# Side-chain substitutions in a minibinder against a DUF2380 protein

An arginine projecting from a strand was the most distinctive residue of this site on the DUF2380 domain-containing protein from Methylocystaceae. Beside it lay a hydrophobic patch, and beyond that a helical stretch bearing acidic side chains. All structures and outcomes described here were computed, not measured.

Target sequence: MRTSALLAAVLLASSTAAATAGPPKVAAFDFELYDTSTEGDLNGPRADEAQRIAEVTDQIRAFLKAQKLEVVDTAPAKAQVEAQVLRTCGDCPAEIAKSLGADYALMGYVQKVSNLILNINVEIRDVKTGAVVRKGSVDIRGNNHESWRHGASYLMRNQIFKTPLAPAAG

Starting 68-residue minibinder: GYSQEAIRRFRRFKRFLVDNGLRHLFEEADEAFADYMQENDGDEVDYDALYRKFPTREGRRAFRRFLQ

A model of the two together, with the target as the first chain:
């Protein structure tokens, strides 16, 4: 009769953890092009840069999937995201990601300094606490597809995911 | 990442180039600032080090005028 109590305790611990666990969920928002360049002031937005922002966003989402993370659809929050500047709103990316059922919020942007000089930036917040758990920046020299692609890859592999992303805080 | 002070000064210099009809110096200015920023990550801009990155007399003269 005492062996039944020991089996029940082991089964409760094991089956509860296994039944509820899934891959961590990340809301990876569309990247912002933060244009601080004189050329941007003079000439306005460029279609090729809009294309590259979309490509970097897709590249980041693909990287997260390769890390065995679930990338949630951010489309339902499009209006909320567009009402904010995610770069400057504090933990609002975590609040928006919470409404999407995510465990993490990824915010990213490319700062254009000139037609030659840019940087790529990523920040990951824990949704439950709102705290920054990963942050990185890479400088790139060249405003073209290859420089943006290589810079984003380097940032994600060598700064943001140098170590695996921990499970969301309980 | 790049010093925000250096970025702000770079933007002001390029606006100075526009205001003085010197937009043909944009590429030289971009290269000089990129070379400077790659070697210098402090908050305070070393204007002598930046000045030396300009390869042409015209570029150096324009940058000196900007600093006045």
């Amino acid at each position: 009769m005492r062996t039944s109590a020991l089996l029940a305790a082991v089964l409760l611990a094991s089956s509860t953890a296994a039944a509820t666990a899934g891959p961590p969920k990340v809301a990876a928002f569309d990247f912002e092009l933060y244009d601080t360049s004189t050329e941007g002031d003079l000439n306005g937005p460029r279609a090729d840069e809009a294309q590259r922002i979309a490509e970097v966003t897709d590249q980041i989402r693909a990287f997260l999937k390769a890390q065995k993370l679930e990338v949630v659809d951010t489309a339902p929050a499009k209006a909320q995201v567009e009402a904010q500047v995610l770069r400057t709103c504090g933990d609002c990316p975590a609040e928006i990601a919470k409404s999407l059922g995510a465990d993490y919020a990824l915010m990213g942007y490319v700062q254009k300094v000139s037609n030659l000089i840019l940087n790529i930036n990523v920040e990951i917040r824990d949704v439950k606490t709102g705290a920054v758990v990963r942050k990185g920046s890479v400088d790139i020299r060249g405003n073209n597809h290859e420089s943006w692609r290589h810079g984003a890859s380097y940032l994600m592999r060598n700064q943001i995911f140098k170590t695996p992303l921990a499970p969301a805080a309980g | 990442g790049y010093s925000q002070e250096a970025i702000r000064r770079f933007r002001r210099f390029k606006r100075f180039l526009v205001d003085n009809g010197l937009r043909h110096l944009f590429e030289e200015a971009d290269e000089a600032f990129a070379d400077y920023m790659q070697e210098n990550d402090g908050d305070e801009v070393d204007y002598d080090a930046l000045y030396r990155k300009f390869p042409t007399r015209e570029g150096r003269r324009a940058f000196r005028r900007f600093l006045q």

The binder's second helix ran past the target's R141, L116 and I117, while its first helix faced the target's V113, T38, E39 and D41. Each trial made one substitution in the binder and was compared with the parent sequence, the best design up to that point.

## 1. A to S at position 34

The binder's A34, in the second helix, rested against the target's I117 and R141. With serine there, predicted affinity fell. Serine kept both contacts and added a hydrogen bond to R141, which perhaps failed to repay the cost of burying a hydroxyl beside I117.

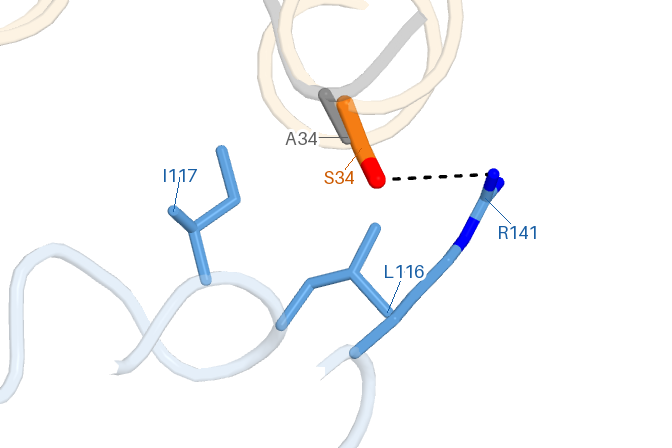
A to S at position 34 (old side chain gray, new orange), with target L116, I117 and R141 in blue. Here and below, any dashes link polar atoms that lie close in one sampled model; only those that persist from model to model count as bonds in the text.

## 2. D to Q at position 35

The neighbouring D35 formed a salt bridge with the target's R141. Glutamine was predicted to be harmful. Its neutral amide only grazed the arginine, suggesting that the charge pairing mattered.

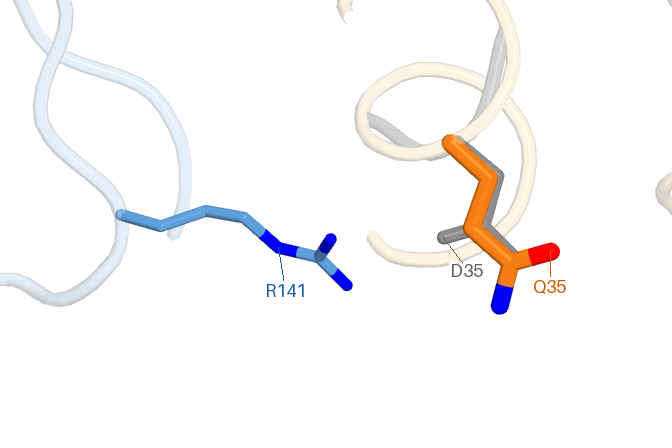
D to Q at position 35, beside target R141.

## 3. D to R at position 35

The same aspartate, paired with the target's R141, next became arginine. This variant came out behind in the prediction. Little contact with R141 remained, as might be expected between two positive side chains.

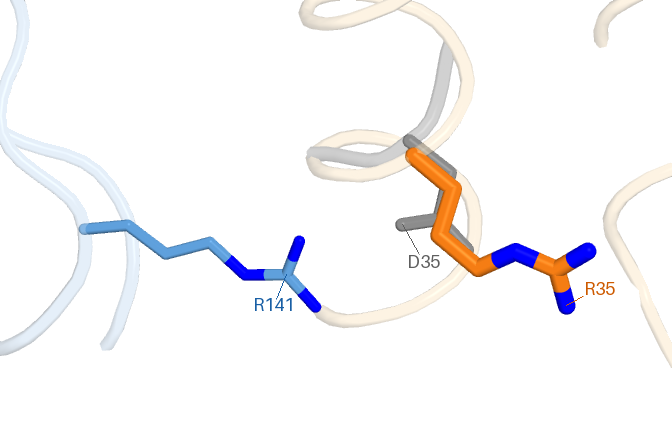
D to R at position 35, beside target R141.

## 4. Q to N at position 4

Early in the first helix, Q4 brushed the target's Q111. Shortening it to asparagine left predicted affinity about level, and glutamine was retained. Asparagine made no lasting contact, but there had probably been little to lose.

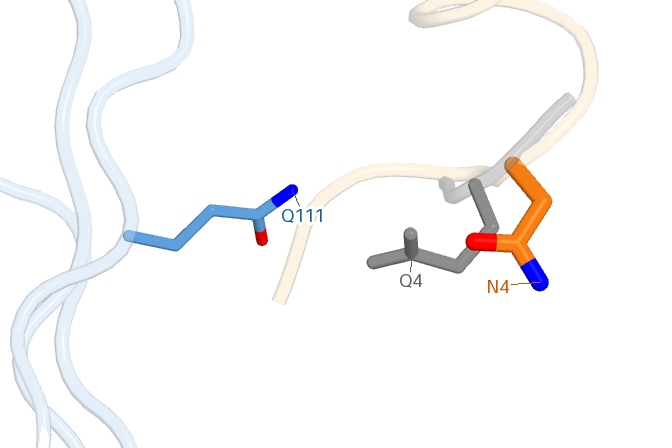
Q to N at position 4, near target Q111.

## 5. I to Q at position 7

In the first helix, I7 lay against the target's V113. Glutamine was predicted to be harmless, though it was not adopted. It only skimmed the target's Q111, V113 and N119, implying that the isoleucine's packing had contributed little.

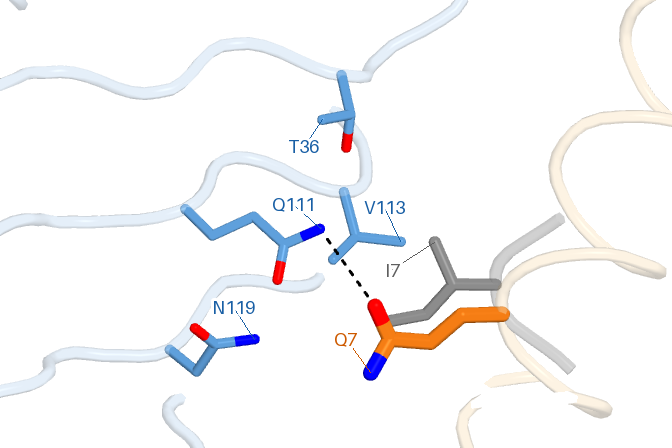
I to Q at position 7, with target Q111, V113 and N119.

## 6. R to Y at position 11

One turn along, R11 touched the target's T36 and hydrogen-bonded to its backbone. With tyrosine, predicted affinity rose, and this variant became the parent sequence. The new side chain lay against the target's S37 and T38 and hydrogen-bonded to D41. A rigid ring with a polar tip seemed well suited to this hydroxyl-rich, acidic surface.

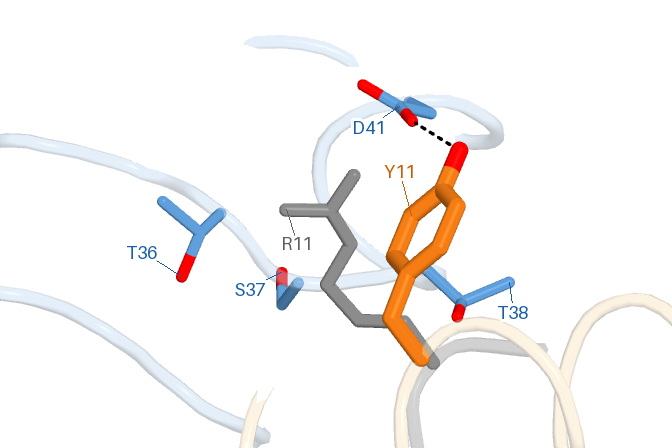
R to Y at position 11, with target T36, S37, T38 and D41.

## 7. E to L at position 31

In the second helix, E31 contacted the target's L116 and formed a salt bridge with R141. Leucine came out behind in the prediction. It preserved only the L116 contact, so the lost charge pair was the likely cause.

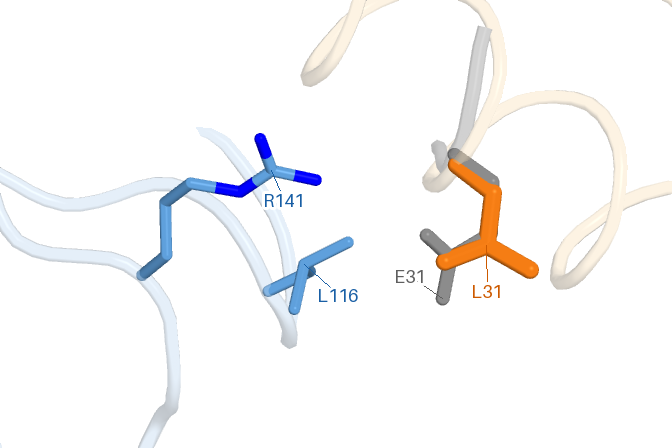
E to L at position 31, with target L116 and R141.

## 8. A to Q at position 34

Glutamine replaced the alanine facing the target's I117 and R141. The substitution was predicted to be harmful. Glutamine kept these contacts and reached the target's L116, while the binder's Y11 settled against the target's D41. Despite the added contact, a long polar side chain may have fitted poorly here.

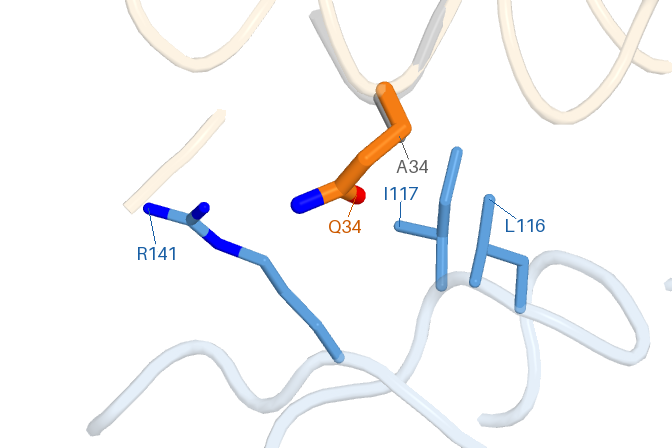
A to Q at position 34, with target L116, I117 and R141.

## 9. D to Y at position 30

The second helix's D30 touched the target's L116 and sat near the like charge of its E39. With tyrosine, predicted affinity fell sharply. No reliable pose emerged, so contacts could not explain the result, although the ring may have been too bulky.

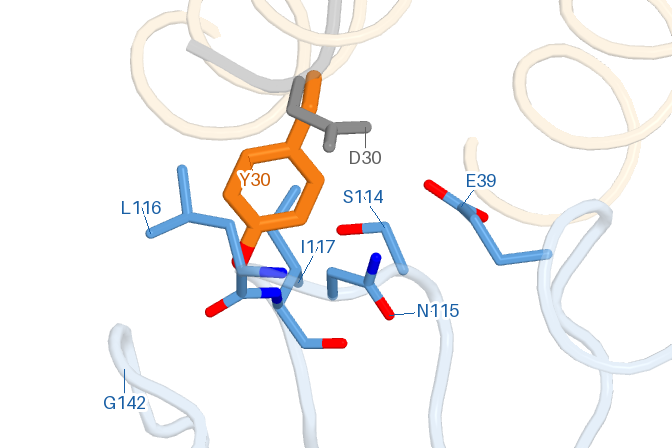
D to Y at position 30, overlaid on the parent's pose, with target E39, S114 and L116.

## 10. F to H at position 10

From the first helix, F10 covered the target's V113, S114 and I117. Histidine came out about even in the prediction and was not kept. It still met V113 and I117, suggesting that a smaller, more polar ring could serve similarly.

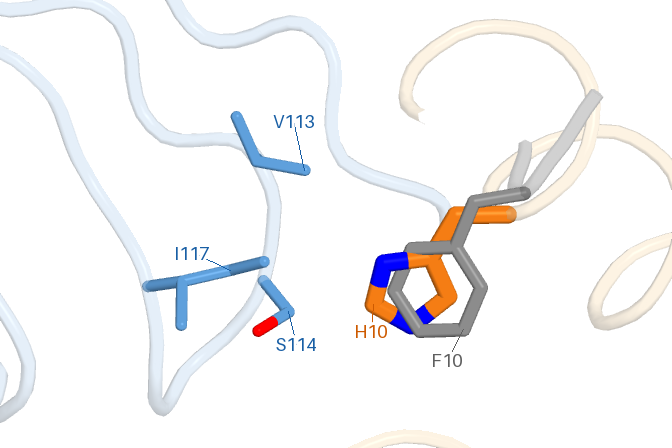
F to H at position 10, with target V113, S114 and I117.

## 11. D to Y at position 35

Tyrosine replaced the aspartate paired with the target's R141. Predicted affinity fell. The ring leaned on R141, and the binder's Y11 gained packing against the target's D41, but apparently neither made up for the salt bridge. All three replacements tried here lacked the negative charge.

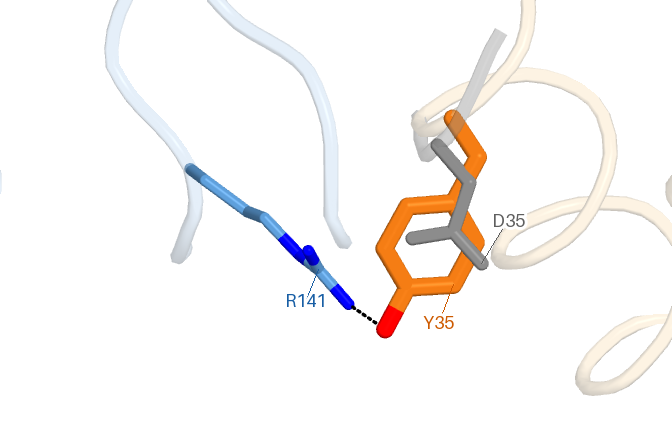
D to Y at position 35, beside target R141.

## 12. F to W at position 26

In the second helix, F26 rested on the target's E39 and L42. Tryptophan was predicted to be harmless, and the parent sequence stood. The larger ring also reached the target's T38, and the binder's Y11 pressed against the target's D41, but this extra surface seemed to add little.

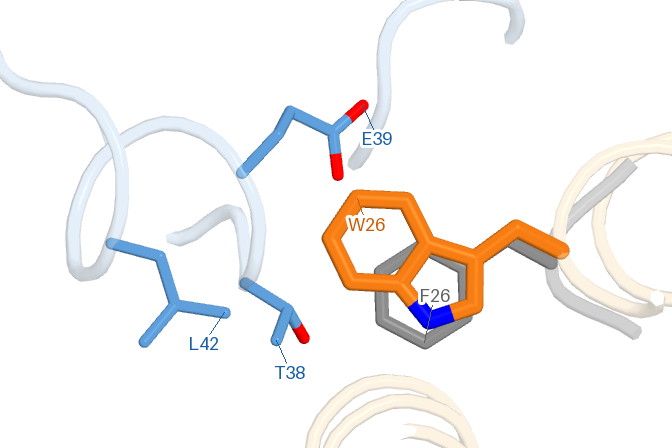
F to W at position 26, with target T38, E39 and L42.

## 13. A to E at position 34

Glutamate replaced the alanine beside the target's I117 and R141. It came out behind in the prediction. It kept both contacts, reached the target's L116 and formed a salt bridge with R141, while the binder's Y11 and V18 gained packing against the target's D41 and L42, respectively. However, the binder's D35 and Q38 lost their bonds to R141, and its M37 left I117. As with serine and glutamine, a larger, more polar residue probably disturbed a close fit.

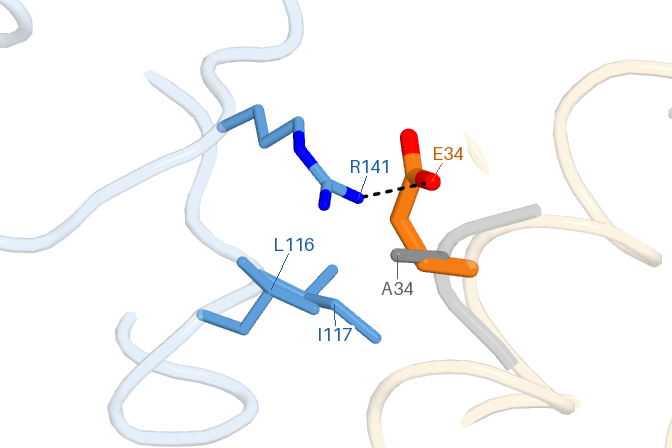
A to E at position 34, with target L116, I117 and R141.

## 14. K to L at position 14

The first helix's K14 lay along the target's T38 and formed a salt bridge with E39. Leucine was predicted to be very harmful. The T38 contact survived and the binder's D30 gained a hydrogen bond to the target's S114, but the bridge was gone. The lysine may also have eased repulsion between D30 and E39.

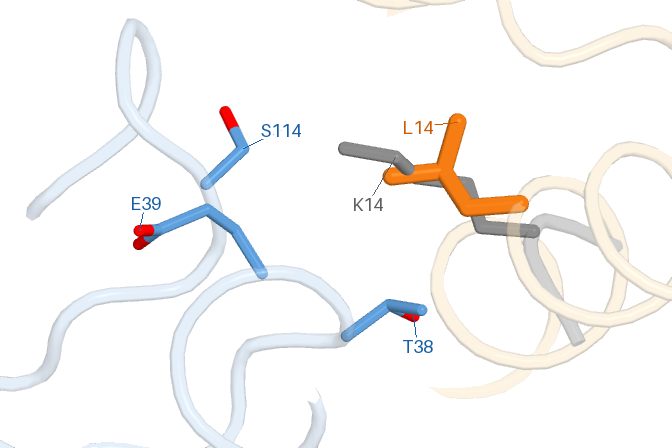
K to L at position 14, with target T38, E39 and S114.

## 15. I to Y at position 7

Tyrosine replaced the isoleucine lying against the target's V113. The substitution was predicted to be helpful and joined Y11 in the parent sequence. The ring spanned the target's Q111 and V113, and Y11 gained packing against the target's D41. This broader coverage apparently outweighed lost packing of the binder's Y2 and F10 against the target's I117 and V113, respectively.

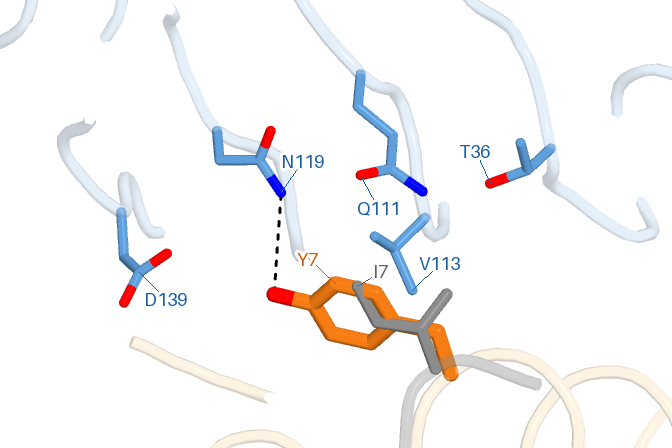
I to Y at position 7, with target Q111, V113 and N119.

## 16. T to S at position 56

T56, in a binder loop, had no persistent contact with the target. Serine left predicted affinity essentially unchanged and was not adopted. It too stayed clear of the target, which probably explained the result.

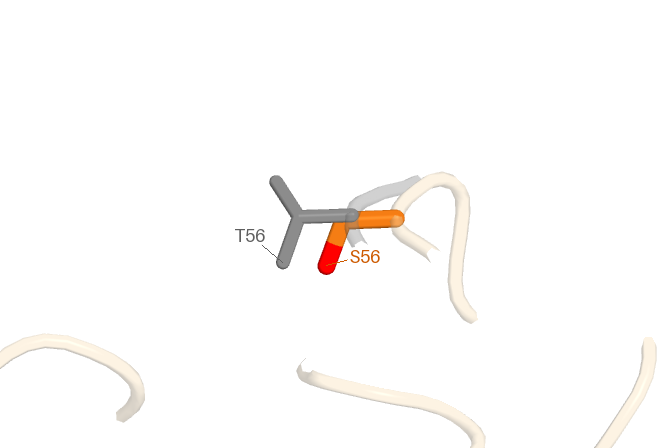
T to S at position 56, with no target residue near enough to draw.

## 17. F to M at position 10

In the current parent sequence, F10 only brushed the target's V113 and S114. Methionine came out roughly level in the prediction, so phenylalanine stayed. The flexible chain fitted against both residues and the target's I117. That gain may have been offset as the binder's Q4 lost a hydrogen bond to the target's Q111 and the binder's F33 left I117.

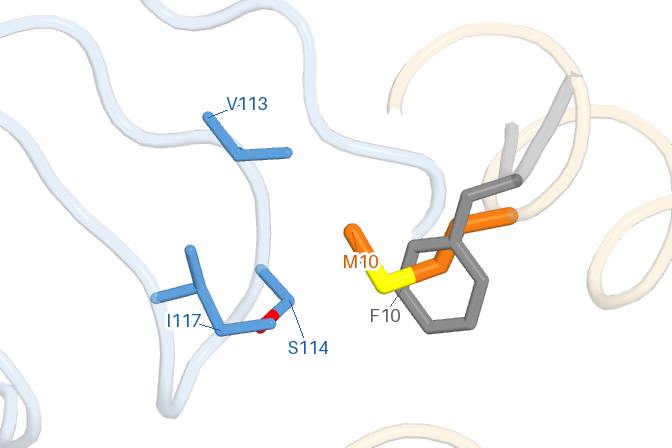
F to M at position 10, with target V113, S114 and I117.

## 18. Y to F at position 7

The binder's Y7 lay across the target's Q111 and V113. Removing its hydroxyl was predicted to be harmless, though tyrosine was retained. Phenylalanine made the same contacts, suggesting that the ring supplied the benefit.

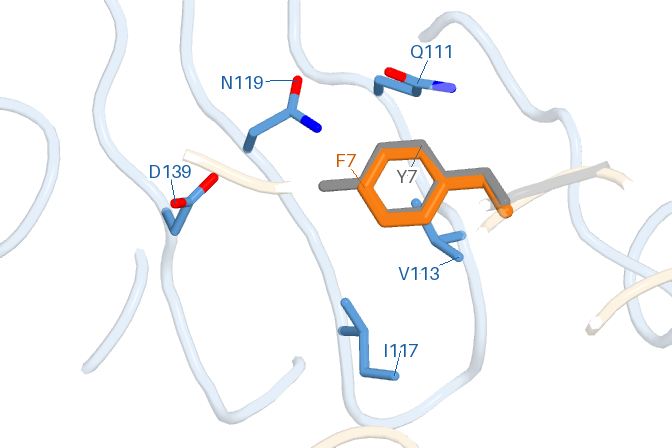
Y to F at position 7, with target Q111, V113 and N119.

## 19. F to L at position 10

Leucine replaced the phenylalanine that grazed the target's V113 and S114. It came out ahead in the prediction and was carried forward. Leucine only lightly touched those residues and the target's I117. The binder's D30 gained a hydrogen bond to S114, while its Q4 and Y7 lost interactions with the target's Q111, and its F33 left I117. A smaller hydrophobic residue may have let the helices settle, but the contacts did not clearly explain the gain.

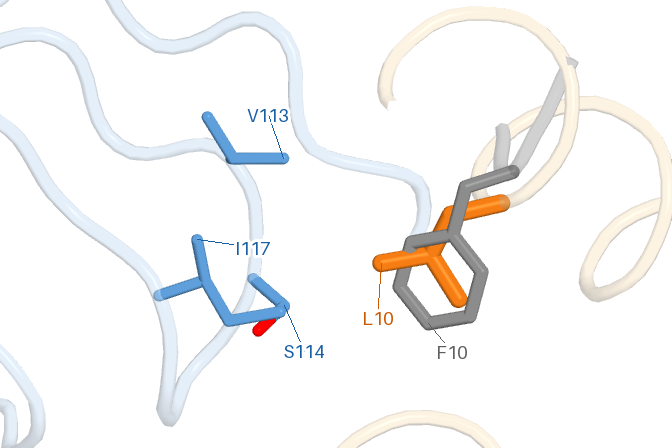
F to L at position 10, with target V113, S114 and I117.

## What the predictions favored

The best design combined R to Y at position 11, I to Y at position 7 and F to L at position 10. It came out far ahead of the starting design in the prediction, with a confidently modelled interface.

Final sequence: GYSQEAYRRLYRFKRFLVDNGLRHLFEEADEAFADYMQENDGDEVDYDALYRKFPTREGRRAFRRFLQ

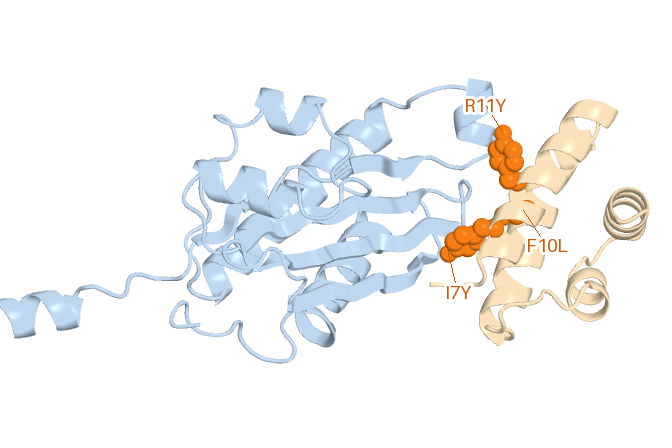
The final complex, with the target pale blue, the binder pale orange and the substituted side chains as orange spheres.

The predictions favored complementary charges on both sides of the site: the binder's K14 against the target's E39, and the binder's D35 against the target's R141. Glutamate was also preferred to leucine at binder position 31, although its salt bridge was absent from the final model. Along the first helix, they favored an aromatic ring at position 7 over the target's V113, leucine at position 10, and tyrosine at position 11 against the target's T38 and D41. Binder positions 4, 26 and 56 tolerated conservative changes without gain.

The changes to avoid, by these predictions, were removing those charges, placing a bulky ring at position 30, and exchanging the small alanine at position 34 for a larger polar residue, even one that made new contacts.